Recognition of a 14-3-3 domain by a nanobody

A protein surface that mixes charged, polar and nonpolar groups poses a problem of compensation: a binder must displace water from it and repay that cost with a close fit, hydrogen bonds or paired charges. The site considered here, formed by helices and a connecting loop of a rodent 14-3-3 domain-containing protein, is such a surface.

The target sequence is: MEKTELIQKAKLAEQAERYDDMATCMKAVTEQGAELSNEERNLLSVAYKNVPGGSSRASSRKPTPPTRSCS

The binder is a nanobody (VHH), with the starting sequence: QVQLVESGGGLVQAGGSLRLSCAASERLSSLIFMGWFRQAPGKEREFVAAIDLVIDDTDYADSVKGRFTISRDNNKNTISLQMNSLKPEDTAVYYCAATKTYYDEPRVEYFSHWGQGTQVTVSS

Residues are numbered sequentially along each chain, not by an antibody scheme, and CDR1 to CDR3 are the nanobody's binding loops. All structures and binding outcomes are computational estimates, and none has been measured. Each round mutates the current lead, the best design so far. At first this is the starting nanobody, which has no reliably modelled position on the target.

1. Here L28D and L31V, both in CDR1, together lower predicted binding. One replaces a leucine with an acid and the other shortens a nonpolar side chain. Neither design can be placed reliably on the target, so contacts offer no explanation, and the two effects cannot be separated.

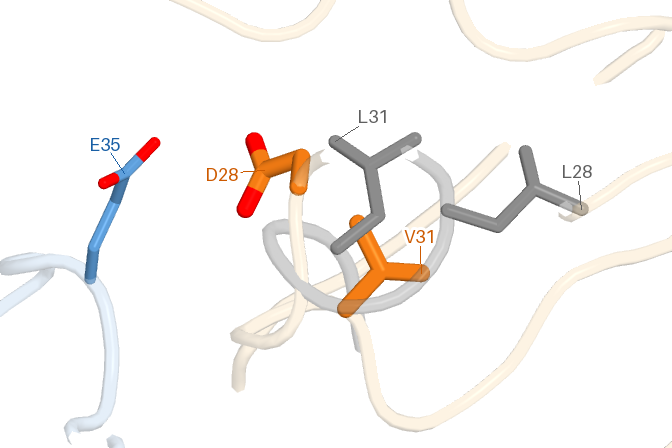
L28D and L31V are shown with target Glu35, with old side chains in gray, new ones in orange and target residues in blue. Throughout, dashed lines are the polar contacts of just the one model drawn; only those that persist from model to model count as bonds in the text.

2. Taken alone, the T101N variant is expected to bind less tightly than the current lead. This CDR3 mutation exchanges a branched, hydroxyl-bearing side chain for a more polar amide. The binding geometry remains uncertain, leaving the cause open.

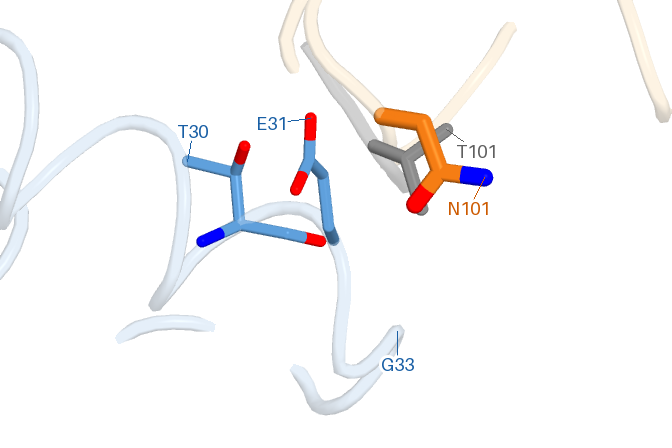
T101N is shown with target Thr30, Glu31 and Gly33.

3. The variant carrying V54L and Y102W, set against the current lead, is a weaker binder in the prediction. Both mutations add bulk, in CDR2 and CDR3 respectively, but with no dependable structure the loss cannot be traced to either.

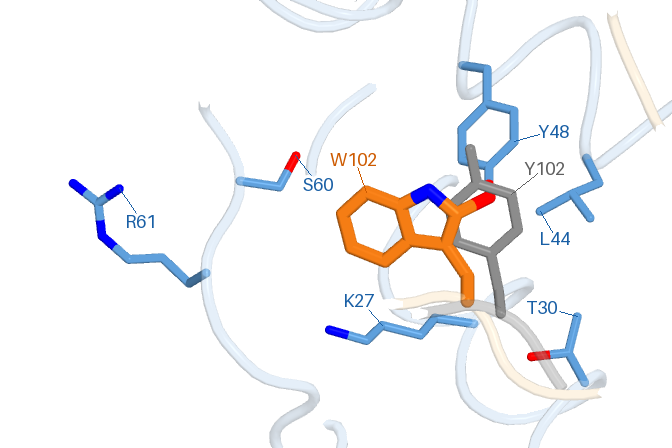
Y102W is shown with target residues including Lys27, Thr30, Leu44 and Tyr48.

4. If Y102A is made, the nanobody is predicted to bind worse. Alanine removes the whole phenol group from this CDR3 position. The loss suggests that the group is useful, although no trustworthy contacts show how.

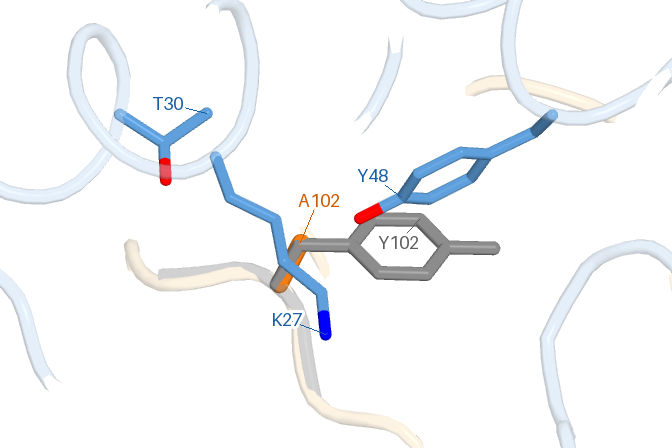
Y102A is shown with target Lys27, Thr30 and Tyr48, with the old binder laid onto the new pose.

5. Here D57T in CDR2 and K100R in CDR3 raise predicted binding greatly, and a well-defined complex emerges. Binder Thr57 only grazes target Ser55, while binder Arg100 lightly brushes target Thr30, Gly33 and Glu35. Removing an acid and spreading a positive charge over a guanidinium group may suit the approach to the target, but such slight contacts hardly explain the gain, and neither mutation can be credited alone. Both are carried forward.

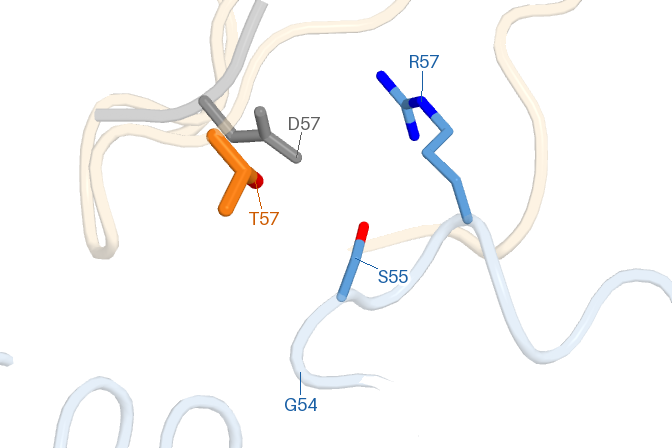
D57T is shown with target Gly54, Ser55 and Arg57.

6. On its own, Y110S is predicted to give tighter binding than the current lead. Neither tyrosine nor serine at this CDR3 position keeps a stable contact with the target, and a salt bridge between binder Asp59 and target Arg57 disappears. The contacts therefore do not explain the gain, which may arise indirectly through the shape of the loop. Ser110 is retained.

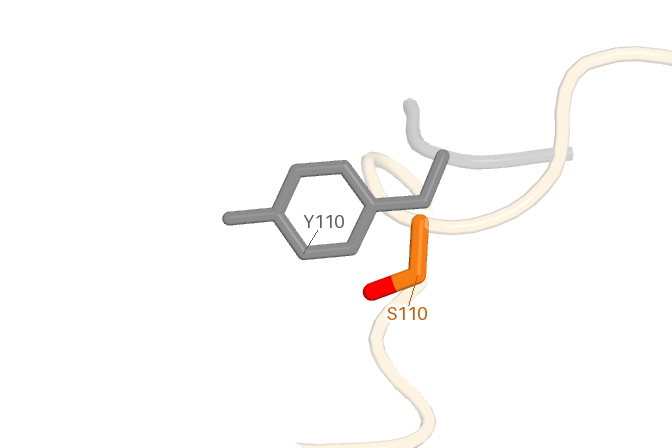
Y110S is shown with no target residue near enough to draw.

7. The L53D variant, compared with the current lead, is computed to be a weaker binder. This CDR2 position keeps its backbone hydrogen bond to target Arg41 and adds a salt bridge to it, while binder Val54 gains a backbone hydrogen bond to target Ser45. The new bonds may fail to repay the cost of stripping water from a carboxylate and losing leucine's nonpolar bulk.

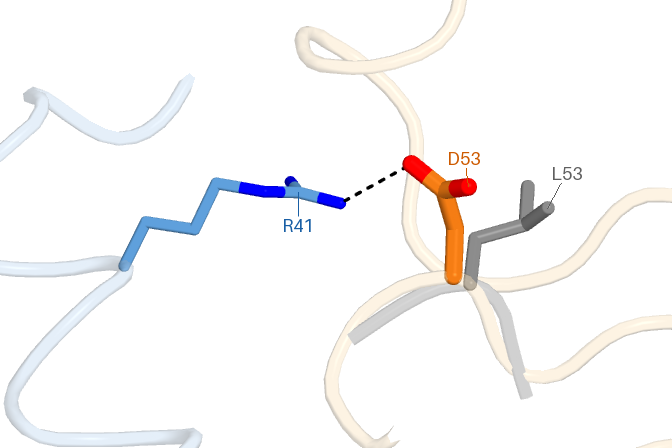
L53D is shown with target Arg41.

8. With T101I made, the nanobody is expected to bind better. In CDR3, Thr101 rests against target Thr30 and Glu31, whereas Ile101 rests against Glu31 alone, so added contacts are not the reason. A more hydrophobic side chain may be easier to bury here, which would also fit the loss with asparagine in round 2. Ile101 joins the current lead.

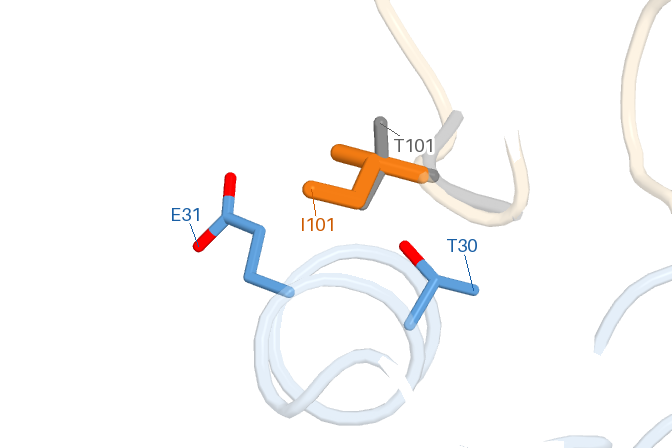
T101I is shown with target Thr30 and Glu31.

9. Here Y102F lowers predicted binding sharply. In the current lead, binder Tyr102 lies against target Lys27, Thr30, Leu44 and Tyr48 and makes a backbone hydrogen bond to Thr30. With phenylalanine, the complex is no longer well defined. Since only the hydroxyl is removed, the aromatic ring alone appears insufficient.

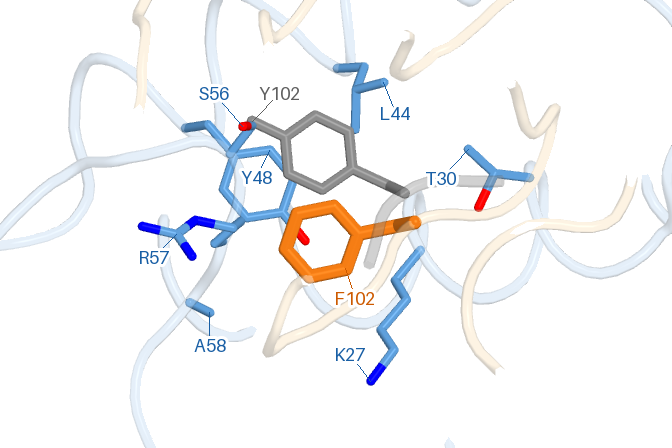
Y102F is shown with target residues including Lys27, Thr30, Leu44 and Tyr48.

10. Taken alone, the V54L variant is predicted to bind far less tightly than the current lead. Val54 in CDR2 nestles against target Leu44 and Ser45, but the leucine variant has no reliable placement. Both side chains are nonpolar, so the extra length or different branching is the likely difficulty.

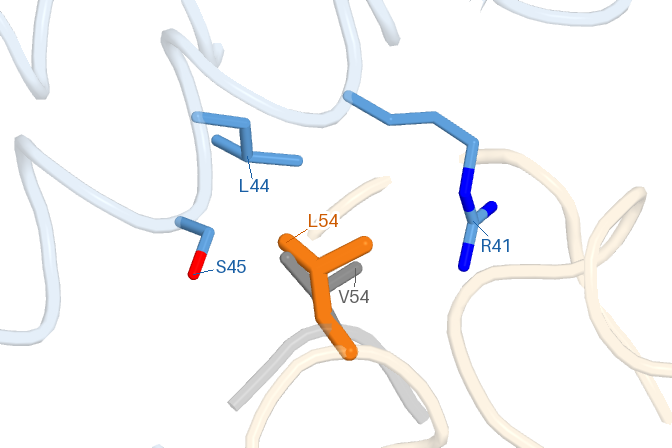
V54L is shown with target Arg41, Leu44 and Ser45.

11. Set against the current lead, the L28R variant is a much weaker binder in the model. Leu28 in CDR1 makes only glancing contact with target Arg41, yet with arginine in its place the binding geometry becomes uncertain. Repulsion between the two arginines is possible, as is a role for leucine in shaping its own loop.

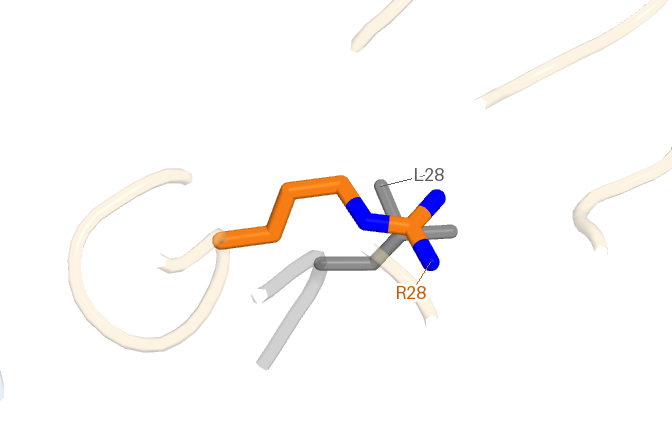
L28R is shown with no target residue in drawing range.

12. If L53H is made, the nanobody is computed to bind worse. The backbone hydrogen bond to target Arg41 survives, but the surrounding contacts shift. Binder Ile32 now meets target Thr30, and binder Val54 gains a backbone hydrogen bond to target Ser45. Binder Ile55 loses its packing against that serine, and framework Arg72 no longer lies near the like charge of target Arg41. Several of these changes look helpful, so the shared loss with histidine and aspartate suggests a preference for nonpolar leucine.

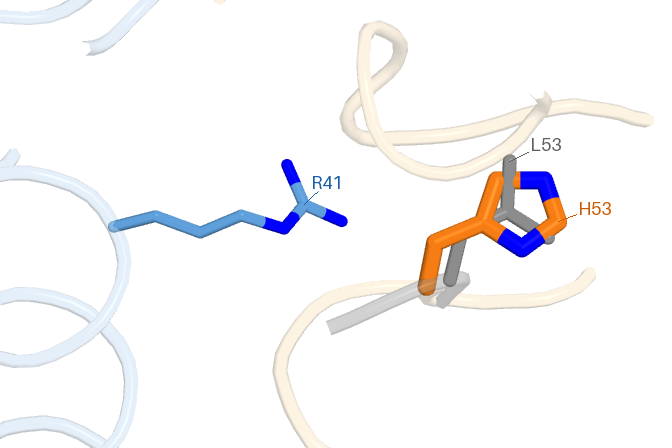
L53H is shown with target Arg41, with the old binder laid onto the new pose.

13. Here R27H and Y102W together lower predicted binding greatly. In the current lead, Arg27 of CDR1 forms a salt bridge with target Glu35, and binder Tyr102 sits among target Lys27, Thr30, Leu44 and Tyr48. The variant cannot be positioned with confidence. A shorter, mostly neutral histidine could forfeit the salt bridge and a tryptophan could crowd the tyrosine's site, but either or both may be responsible.

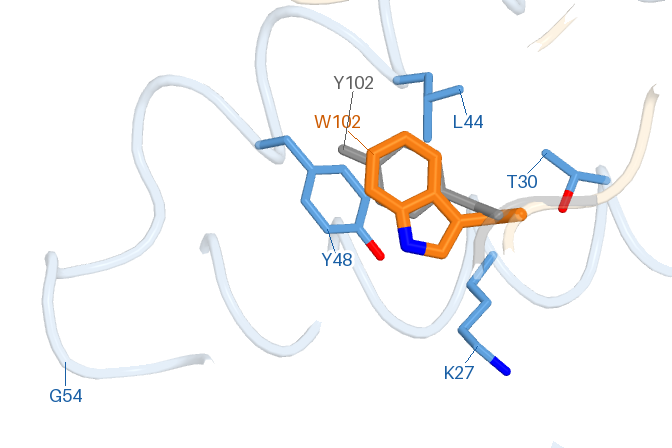
Y102W is shown with target Lys27, Thr30, Leu44, Tyr48 and Gly54.

14. By itself, V54E is expected to leave the nanobody far less tightly bound than the current lead. Valine's packing against target Leu44 and Ser45 gives way to an ill-defined complex. Although target Arg41 is nearby, a long, charged side chain seems poorly suited to a space that fits a compact nonpolar one.

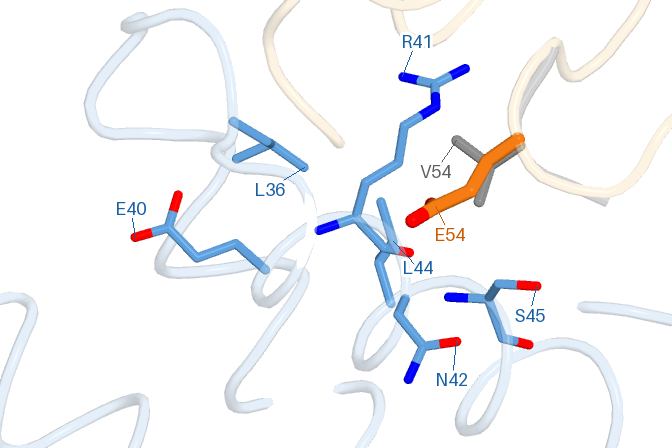
V54E is shown with target residues including Arg41, Leu44 and Ser45, with the variant laid onto the earlier design's pose.

15. The L31V variant, set against the current lead, is predicted to be a much weaker binder. Leu31 in CDR1 makes a backbone hydrogen bond to target Arg41, while the valine variant finds no dependable arrangement. Valine branches closer to the main chain and may disturb the loop conformation that this bond requires.

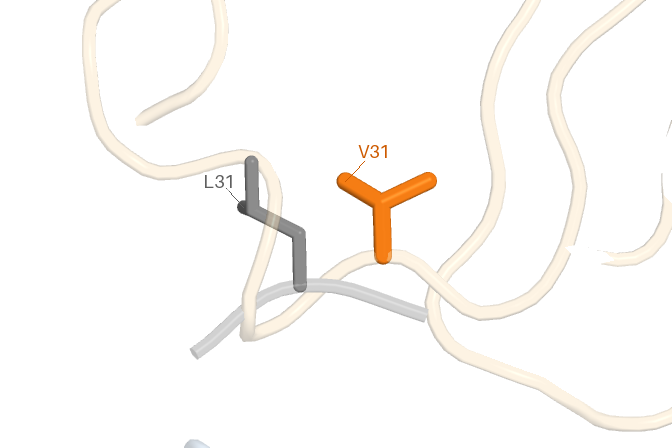
L31V is shown with no target residue close enough to appear.

16. With V54Q made, the nanobody is expected to bind far worse. The fit of valine against target Leu44 and Ser45 is again replaced by an uncertain geometry. Glutamine is uncharged, so charge alone cannot account for the losses at this position. Leucine, glutamate and glutamine all reach farther than valine and lack its early branch, which points to shape.

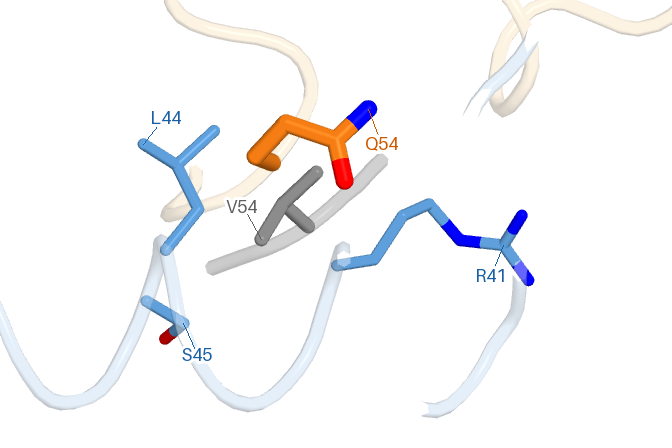
V54Q is shown with target Arg41, Leu44 and Ser45.

17. Here R100Q lowers predicted binding. Arg100 in CDR3 skims target Thr30, Gly33, Ala34 and Glu35, and glutamine keeps these light contacts except that with Ala34. The loss of positive charge near target Glu35 may matter, even though Arg100 forms no salt bridge with it.

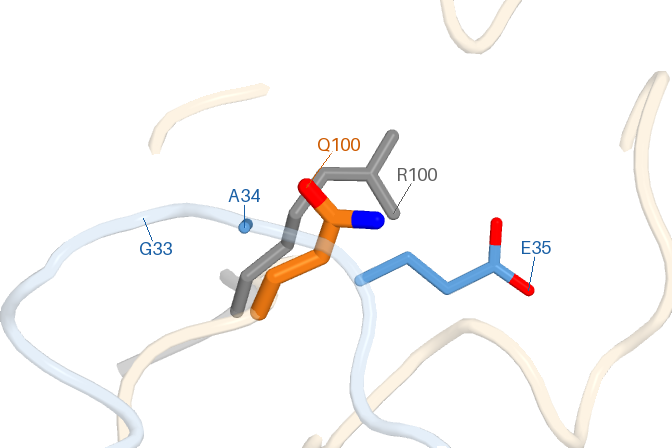
R100Q is shown with target Gly33, Ala34 and Glu35.

The best design overall is the lead from round 8, which carries D57T, K100R, T101I and Y110S. It has a confidently modelled interface and is predicted to bind far better than the starting nanobody.

Its sequence is: QVQLVESGGGLVQAGGSLRLSCAASERLSSLIFMGWFRQAPGKEREFVAAIDLVIDTTDYADSVKGRFTISRDNNKNTISLQMNSLKPEDTAVYYCAATRIYYDEPRVESFSHWGQGTQVTVSS

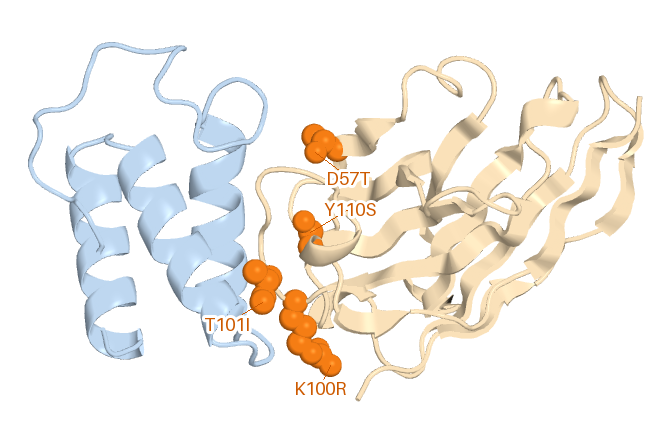
The final complex is shown with the target in pale blue, the binder in pale orange and the side chains that differ from the start as orange spheres.

The predictions favor a binder that fits the target's helices closely. Binder Tyr102 covers target Lys27, Thr30, Leu44 and Tyr48 and appears to need both its ring and its hydroxyl. A compact valine at binder position 54 meets target Leu44 and Ser45, and the neighboring Ile55 lies against target Ser45, Tyr48 and Lys49. Target Arg41 is held by backbone hydrogen bonds with binder Ser29, Leu31 and Leu53, and both leucines are preferred to the replacements tried. Target Glu35 pairs with binder Arg27 and rests against binder Ser30.

Around this core, the predictions favor a binder with nonpolar Ile101, small Ser110, and Thr57 together with Arg100. They disfavor longer side chains at binder position 54, aspartate or histidine at 53, valine at 31, arginine at 28, glutamine at 100 and alanine or phenylalanine at 102. On this surface, an added salt bridge or hydrogen bond does not by itself promise stronger predicted binding.